A two-helix minibinder on the C-terminal helices of an HTH cro/C1-type domain protein

The target is a bacterial HTH cro/C1-type domain-containing protein, with the sequence: MGEMKLGSRIRELREQMGLSQAQLASHAHVSQGYLCQLEREEVKNPSAAILLRLASSLYVDPHELLDAAGYTPVRSVSRKGGNNYEAKVDPDLLKFLADLSQEQQRYILLLLESMEQRLDTLPKR
The binder is a 64-residue minibinder, which starts as: SPMSYEELLKKLEELLEQLQKIMQKMAEAVRNGEKLSDEEYRDAAEAIIAIAEAIFRVLDKLEQ

Folding the sequences together gives this model.
Amino acid sequence: MGEMKLGSRIRELREQMGLSQAQLASHAHVSQGYLCQLEREEVKNPSAAILLRLASSLYVDPHELLDAAGYTPVRSVSRKGGNNYEAKVDPDLLKFLADLSQEQQRYILLLLESMEQRLDTLPKR
Amino acid sequence: SPMSYEELLKKLEELLEQLQKIMQKMAEAVRNGEKLSDEEYRDAAEAIIAIAEAIFRVLDKLEQ
Repeated sequence: MGEMKLGSRIRELREQMGLSQAQLASHAHVSQGYLCQLEREEVKNPSAAILLRLASSLYVDPHELLDAAGYTPVRSVSRKGGNNYEAKVDPDLLKFLADLSQEQQRYILLLLESMEQRLDTLPKR
Repeated sequence: SPMSYEELLKKLEELLEQLQKIMQKMAEAVRNGEKLSDEEYRDAAEAIIAIAEAIFRVLDKLEQ
């Protein structure tokens, strides 16, 4: 029960909705071939944009699919006062990433995560 | 001449504000259903990356 692989979860949700791979791929604006590979666990670094479109088409919380694919929650960082910084989850940023290349999506997510970690370690004085 | 520690902190704050503003603008555009051009998406993504990398350069200096 703990870890369901991303592809198996997508297939399960698609089948629960009675959709063929072709129908889901059309609704999510992805190639049927890519969806087939994704469901067979043959995609190493699935695009966050594709996962967001699939989550929308499958009516699931996009963080379910992103977490299964190994993405960390996307956060925006703001200053509260002094040297204190706050990171908040921003699900609408993930929707913006939907049309970016897979490499840009991963790079932006890594930059934002690394930035949050470094800000947390910055000496306050 | 090199920036002082205080000047670096002020620059960090400015860059964080710029990053927050562009991410909020993009999230708002998506939430409102605005149809952005391919160029607008590319420009926003490139801006986010550039600002984040500038933040890392400031952090590198602050940590020295």

No binder described here has been made or tested; every structure and every binding effect is a computed prediction.

The site lies towards the C-terminal end of the target. It is built mainly from two helical stretches, one running from about Asp92 to Asp99 and the other from about Gln104 to Leu119, with nearby loop residues such as Leu100, Leu122 and Arg125. Its middle is greasy, with Phe96, Ile108, Leu111, Leu112 and Met115. Charges surround this patch: Asp92 and Asp99 are acidic, while Arg118 and Arg125 are basic. The binder lays two helices across it. In the starting model, helix 1 contributes Leu12, Leu16, Leu19, Met23, Met26 and Arg31, among others. Helix 2 contributes Tyr41, Ile49, Glu53, Phe56, Leu59, Asp60 and Glu63. This starting design is the first template, and each candidate below is compared with the template of its moment.

1. The first candidate has aspartate in place of Glu63, near the end of helix 2. The Asp63 variant should bind the target less tightly than the template, so the template stays as it is. In the template, Glu63 forms a salt bridge with the target's Arg118. The candidate has no reliably modelled placement, so its new contacts cannot be read. Aspartate keeps the negative charge but is shorter, and it may reach the arginine less well.

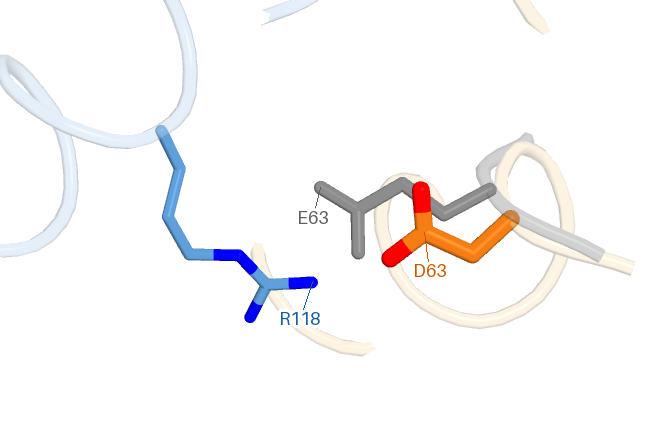
Aspartate in place of Glu63, laid onto the earlier pose near the target's Arg118, with the old side chain gray, the new one orange and the target blue. Each close-up shows one of several predicted models, with close polar atoms joined by dashes; some don't hold up in repeat predictions, and the text doesn't count them.

2. Next comes alanine in place of Glu17 on helix 1. With this substitution, the target is predicted to be engaged about as well as by the template, which is kept. Glu17 has no lasting contact with the target, so removing its charge and most of its side chain costs no visible interaction. The candidate's own pose is uncertain, but the result suggests that this position has little direct role in binding.

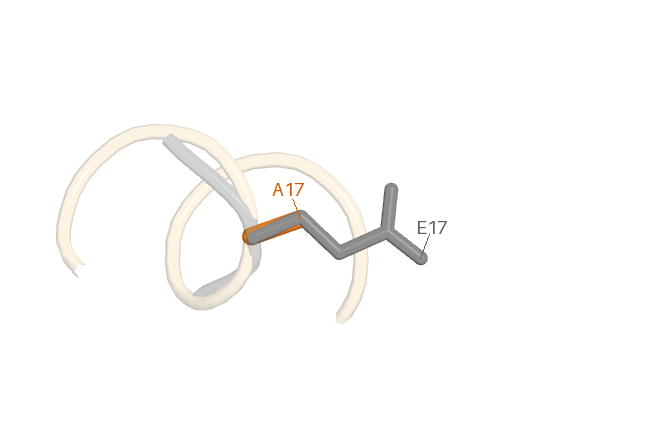
Alanine in place of Glu17, laid onto the earlier pose, with no target residue close enough to be drawn.

3. This candidate has valine in place of Glu13, also on helix 1. Predicted binding after the substitution remains comparable, and the template does not change. Glu13 pairs with the target's Arg79, and valine, having no charge, loses that salt bridge and touches nothing steadily. The whole pose shifts, however. Leu16 trades Tyr85 for Met115, and Leu36 gains Phe96 while Ile48 loses it. The new greasy contacts may roughly offset the lost ones.

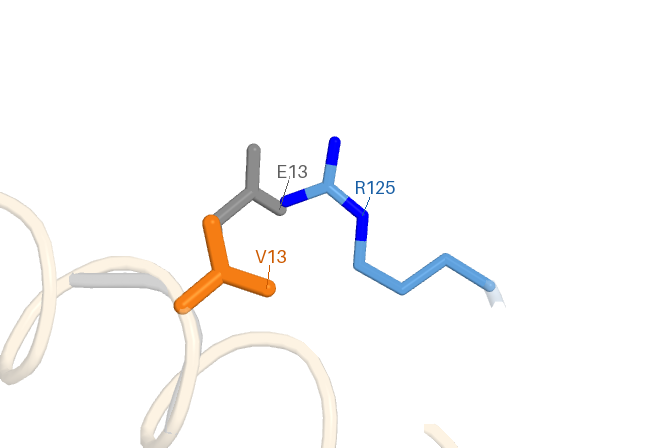
Valine in place of Glu13, with the old binder laid onto the new pose and the target's Arg125 drawn.

4. Here phenylalanine stands in place of Leu12 on helix 1. One would expect this candidate to bind the target more weakly than the template, which is retained. Leu12 packs against the target's Leu119. Phenylalanine is also hydrophobic, but it is larger and flat, and may not fit the space that leucine fills. That remains a guess, because the model gives no dependable pose from which to read the new contacts.

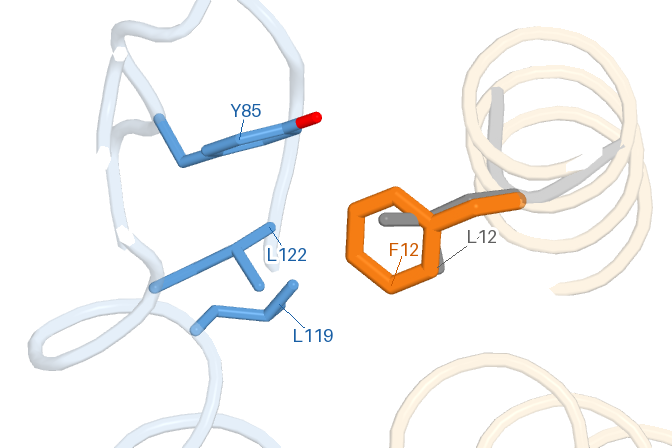
Phenylalanine in place of Leu12, laid onto the earlier pose beside the target's Tyr85, Leu119 and Leu122.

5. The next substitution is leucine in place of Phe56, in the middle of helix 2. The Leu56 variant should bind the target more tightly than the template, and it becomes the new template. Phe56 packs on the target's Leu111, Ser114, Met115 and Arg118. Leucine keeps the last three, while the neighboring Glu53 now packs on Leu111 and Tyr5 reaches Arg125. A smaller hydrophobic side chain may let the surrounding residues settle better against the target.

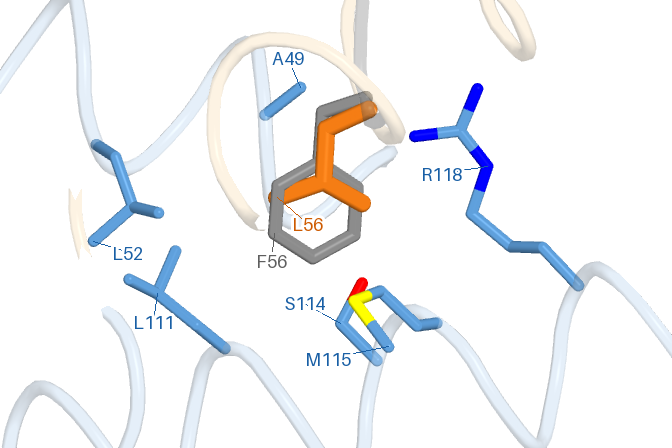
Leucine in place of Phe56, with the old binder laid onto the new pose, near the target's Ala49, Leu52, Leu111, Ser114, Met115 and Arg118.

6. This candidate carries lysine in place of Tyr41, near the start of helix 2. With the substitution in place, the target is predicted to be engaged better than by the template, so lysine is carried forward. Tyr41 packs on the target's Phe96, Asp99 and Leu100 and hydrogen-bonds to Asp99. Lysine gives up Leu100 but still lies against Phe96 and Asp99, and replaces the hydrogen bond with a salt bridge. A positive charge facing an acidic residue is a likely reason for the gain.

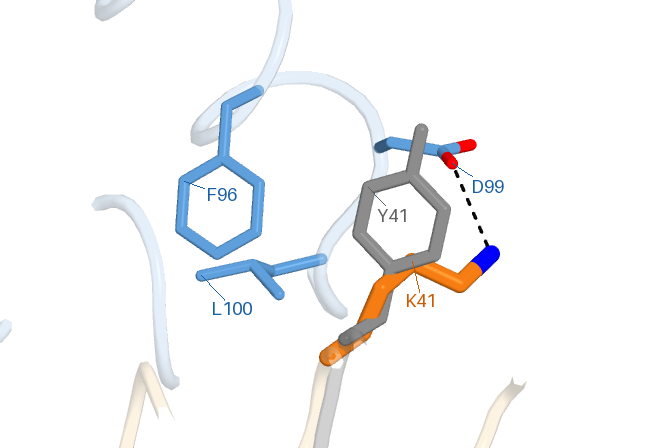
Lysine in place of Tyr41, beside the target's Phe96, Asp99 and Leu100.

7. Now alanine takes the place of Met26 on helix 1. Binding of the target is predicted to improve after this substitution, and the candidate becomes the template. Met26 packs on the target's Phe96, and alanine, though much smaller, still touches the same residue. The listed contacts therefore do not explain the gain. One possibility is that the long methionine side chain is simply more bulk than this spot needs.

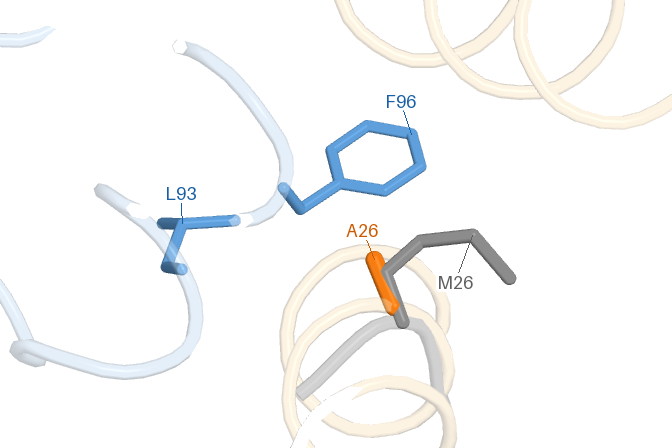
Alanine in place of Met26, with the old binder laid onto the new pose, near the target's Leu93 and Phe96.

8. Arginine in place of Ile49, on helix 2, comes next. One would expect this candidate to bind the target far more weakly than the template, which stays. Ile49 packs on the target's Tyr107, Ile108 and Leu111. Arginine keeps only Tyr107, and the adjacent Ile48 loses its own contact with Ile108. A long, charged side chain is probably a poor match for a patch made largely of hydrophobic residues.

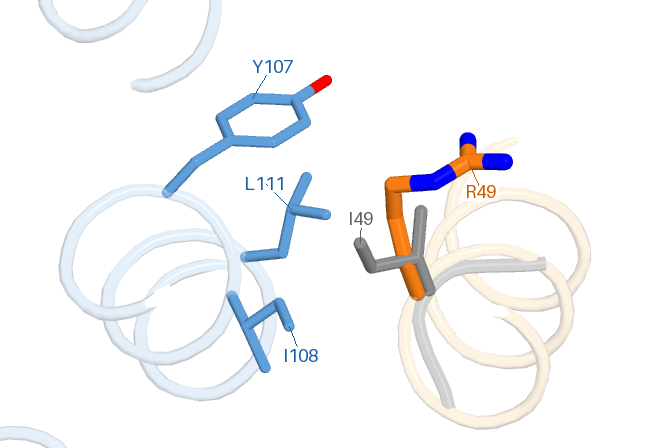
Arginine in place of Ile49, with the old binder laid onto the new pose, near the target's Tyr107, Ile108 and Leu111.

9. The following candidate has aspartate in place of Lys10 on helix 1. The Asp10 variant should bind the target less tightly than the template, so lysine remains. This is surprising from the contacts alone. Lys10 has no steady partner on the target, whereas Asp10 forms a salt bridge with Arg125, and Glu13 gains one with the same arginine. The contacts do not explain the loss, a reminder that an added salt bridge need not bring tighter predicted binding.

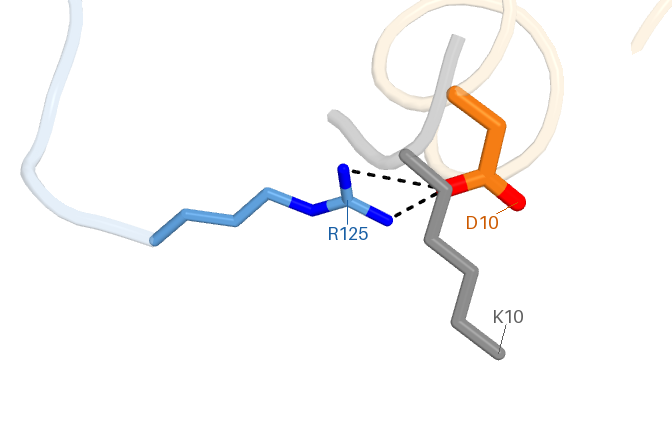
Aspartate in place of Lys10, beside the target's Arg125.

10. Here alanine stands in place of Lys21 on helix 1. With this substitution, the target is predicted to be engaged far worse than by the template, which is unchanged. Neither lysine nor alanine has a steady contact with the target at this position. The one recorded difference lies elsewhere: Lys41 no longer packs on Phe96. That seems too little to account for so large a drop, and the cause stays open.

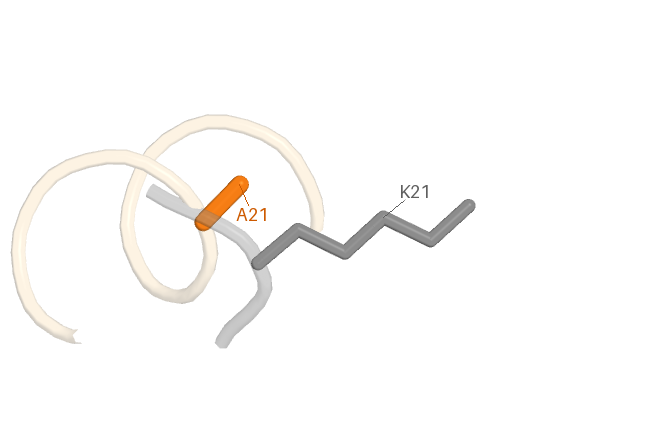
Alanine in place of Lys21, with no target residue close enough to be drawn.

11. This substitution puts tryptophan in place of Leu19 on helix 1. Predicted binding deteriorates greatly, and the template keeps its leucine. Leu19 packs on the target's Met115. Tryptophan holds that contact and adds Leu112, yet Met23 loses Leu112 and Ala27 loses Leu93. The much larger side chain probably disturbs its neighbors, so its own extra contact comes at their expense.

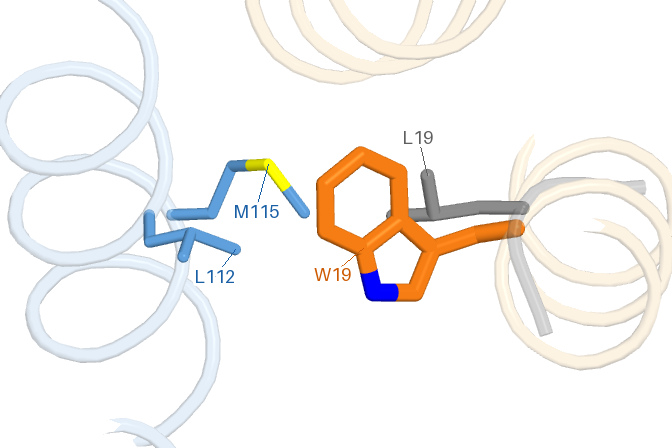
Tryptophan in place of Leu19, beside the target's Leu112 and Met115.

12. Position 56 on helix 2 returns, now with asparagine in place of Leu56. One would expect this candidate to bind the target much more weakly than the template, which holds. Leu56 packs on the target's Ser114, Met115 and Arg118. Asparagine exchanges that packing for a hydrogen bond to Arg118, and Lys41 also loses its contact with Phe96. A polar side chain likely cannot replace the hydrophobic contact that leucine provides here.

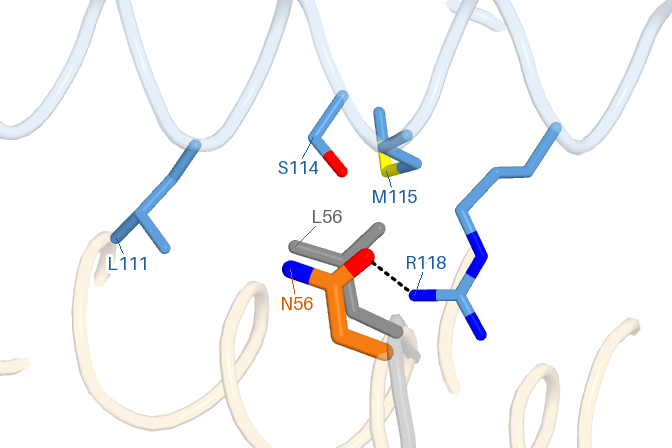
Asparagine in place of Leu56, with the old binder laid onto the new pose, near the target's Leu111, Ser114, Met115 and Arg118.

13. The next candidate has tryptophan in place of Arg31, towards the end of helix 1. The Trp31 variant should bind the target far less tightly than the template, so arginine stays. Arg31 packs on the target's Asp92 and forms a salt bridge with it. Tryptophan only grazes Asp92 and Lys95. The pose also shifts, and Met23, Ala27 and Val30 lose contacts with Leu112, Leu93 and Asp92, respectively. Losing the positive charge opposite an aspartate is a probable part of the cost.

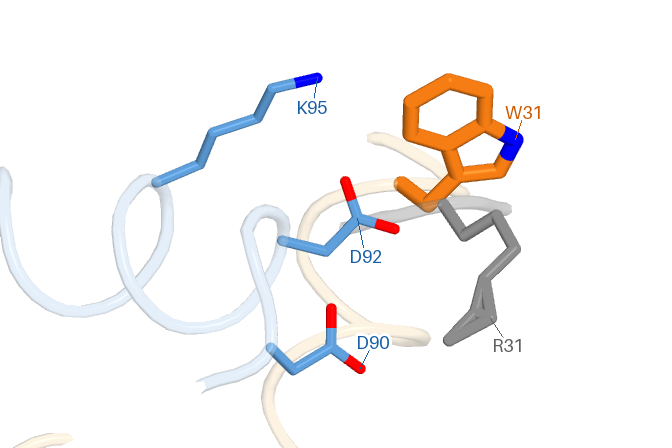
Tryptophan in place of Arg31, beside the target's Asp90, Asp92 and Lys95.

14. Threonine in place of Glu53, on helix 2, follows. With this substitution, the target is predicted to be engaged far worse than by the template, which is kept. Glu53 hydrogen-bonds to the target's Tyr107 and packs on both Tyr107 and Leu111. Threonine loses all of these and packs on Tyr71 instead. Being shorter and uncharged, it probably cannot do the same work as glutamate.

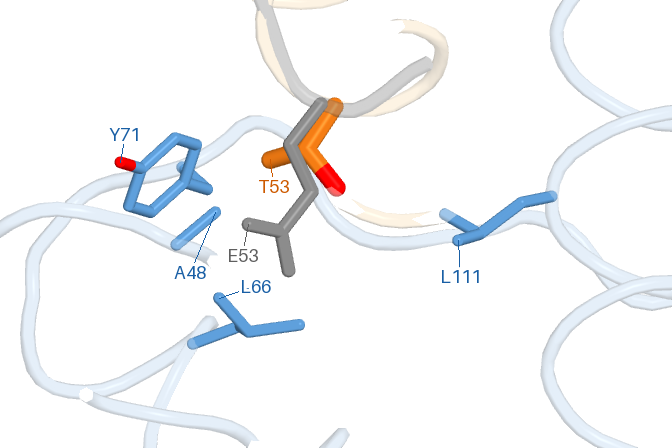
Threonine in place of Glu53, with the old binder laid onto the new pose, near the target's Ala48, Leu66, Tyr71 and Leu111.

15. This candidate has valine in place of Leu62, near the end of helix 2. Predicted binding remains comparable after the substitution, and the template is not replaced. Leu62 makes only marginal contact with the target's Leu122, and valine does the same. Both are hydrophobic and differ modestly in size, so at the rim of the interface the exchange seems to matter little.

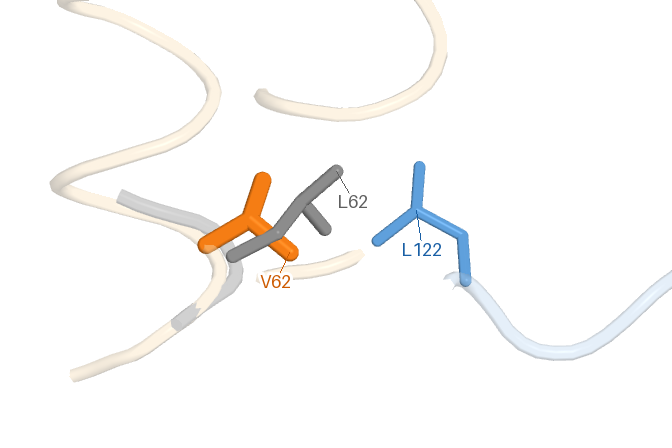
Valine in place of Leu62, beside the target's Leu122.

16. Position 41 is revisited with phenylalanine in place of Lys41. One would expect this candidate to bind the target far more weakly than the template, which remains. Lys41 packs on the target's Phe96 and forms a salt bridge with Asp99. Phenylalanine packs on Phe96, Asp99 and Leu100 but cannot form the salt bridge, and Ile48 loses Ile108. The wider packing apparently does not make up for the missing charge.

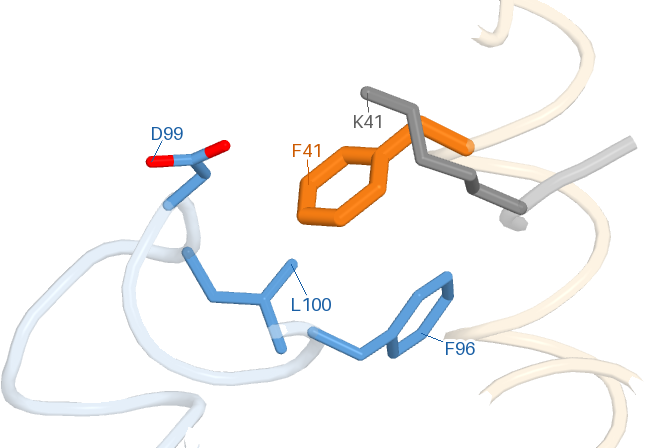
Phenylalanine in place of Lys41, beside the target's Phe96, Asp99 and Leu100.

The best design overall is therefore the template set at the seventh candidate, which combines Leu56, Lys41 and Ala26. It is predicted to bind far better than the starting design, and its interface is modelled with confidence. Its sequence is: SPMSYEELLKKLEELLEQLQKIMQKAAEAVRNGEKLSDEEKRDAAEAIIAIAEAILRVLDKLEQ

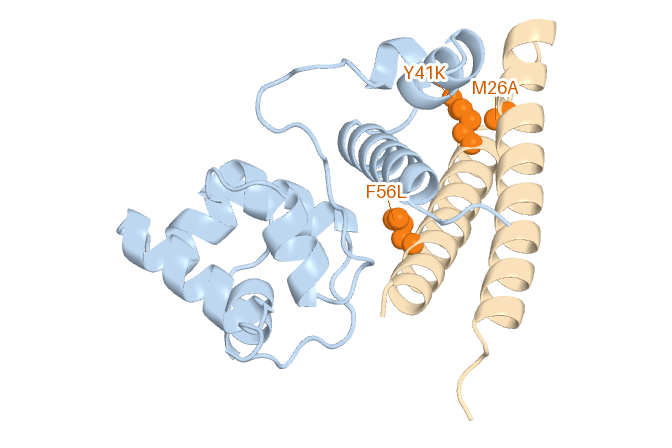
The whole final complex, with the target pale blue, the binder pale orange and the side chains that differ from the start shown as orange spheres.

What this target wants, according to the predictions, is a hydrophobic core framed by well-placed charges. On helix 2, position 49 favors isoleucine against Tyr107, Ile108 and Leu111, and arginine there is strongly disfavored. Position 56 favors leucine over both the bulkier phenylalanine and the polar asparagine. On helix 1, leucine is preferred at positions 12 and 19 over the larger aromatic residues tried, and alanine is enough at position 26, next to Phe96.

The charges should complement the target. Lysine at position 41 suits Asp99 better than tyrosine or phenylalanine, and arginine at position 31 suits Asp92 better than tryptophan. Glutamate is favored at position 53, beside Tyr107, and at position 63, opposite Arg118, where even the shorter aspartate is predicted to be weaker.

Other positions are more forgiving: Glu17 and Glu13, each tested only in the starting design, and Leu62 all accept the one change tried. Lys10 and Lys21 are best left alone, although their contacts do not say why. The main things to avoid are polar or charged groups in the greasy center, oversized side chains where leucine already fits, and the loss of a charge that faces an opposite one. A new contact, even a salt bridge, is not by itself evidence of a better binder.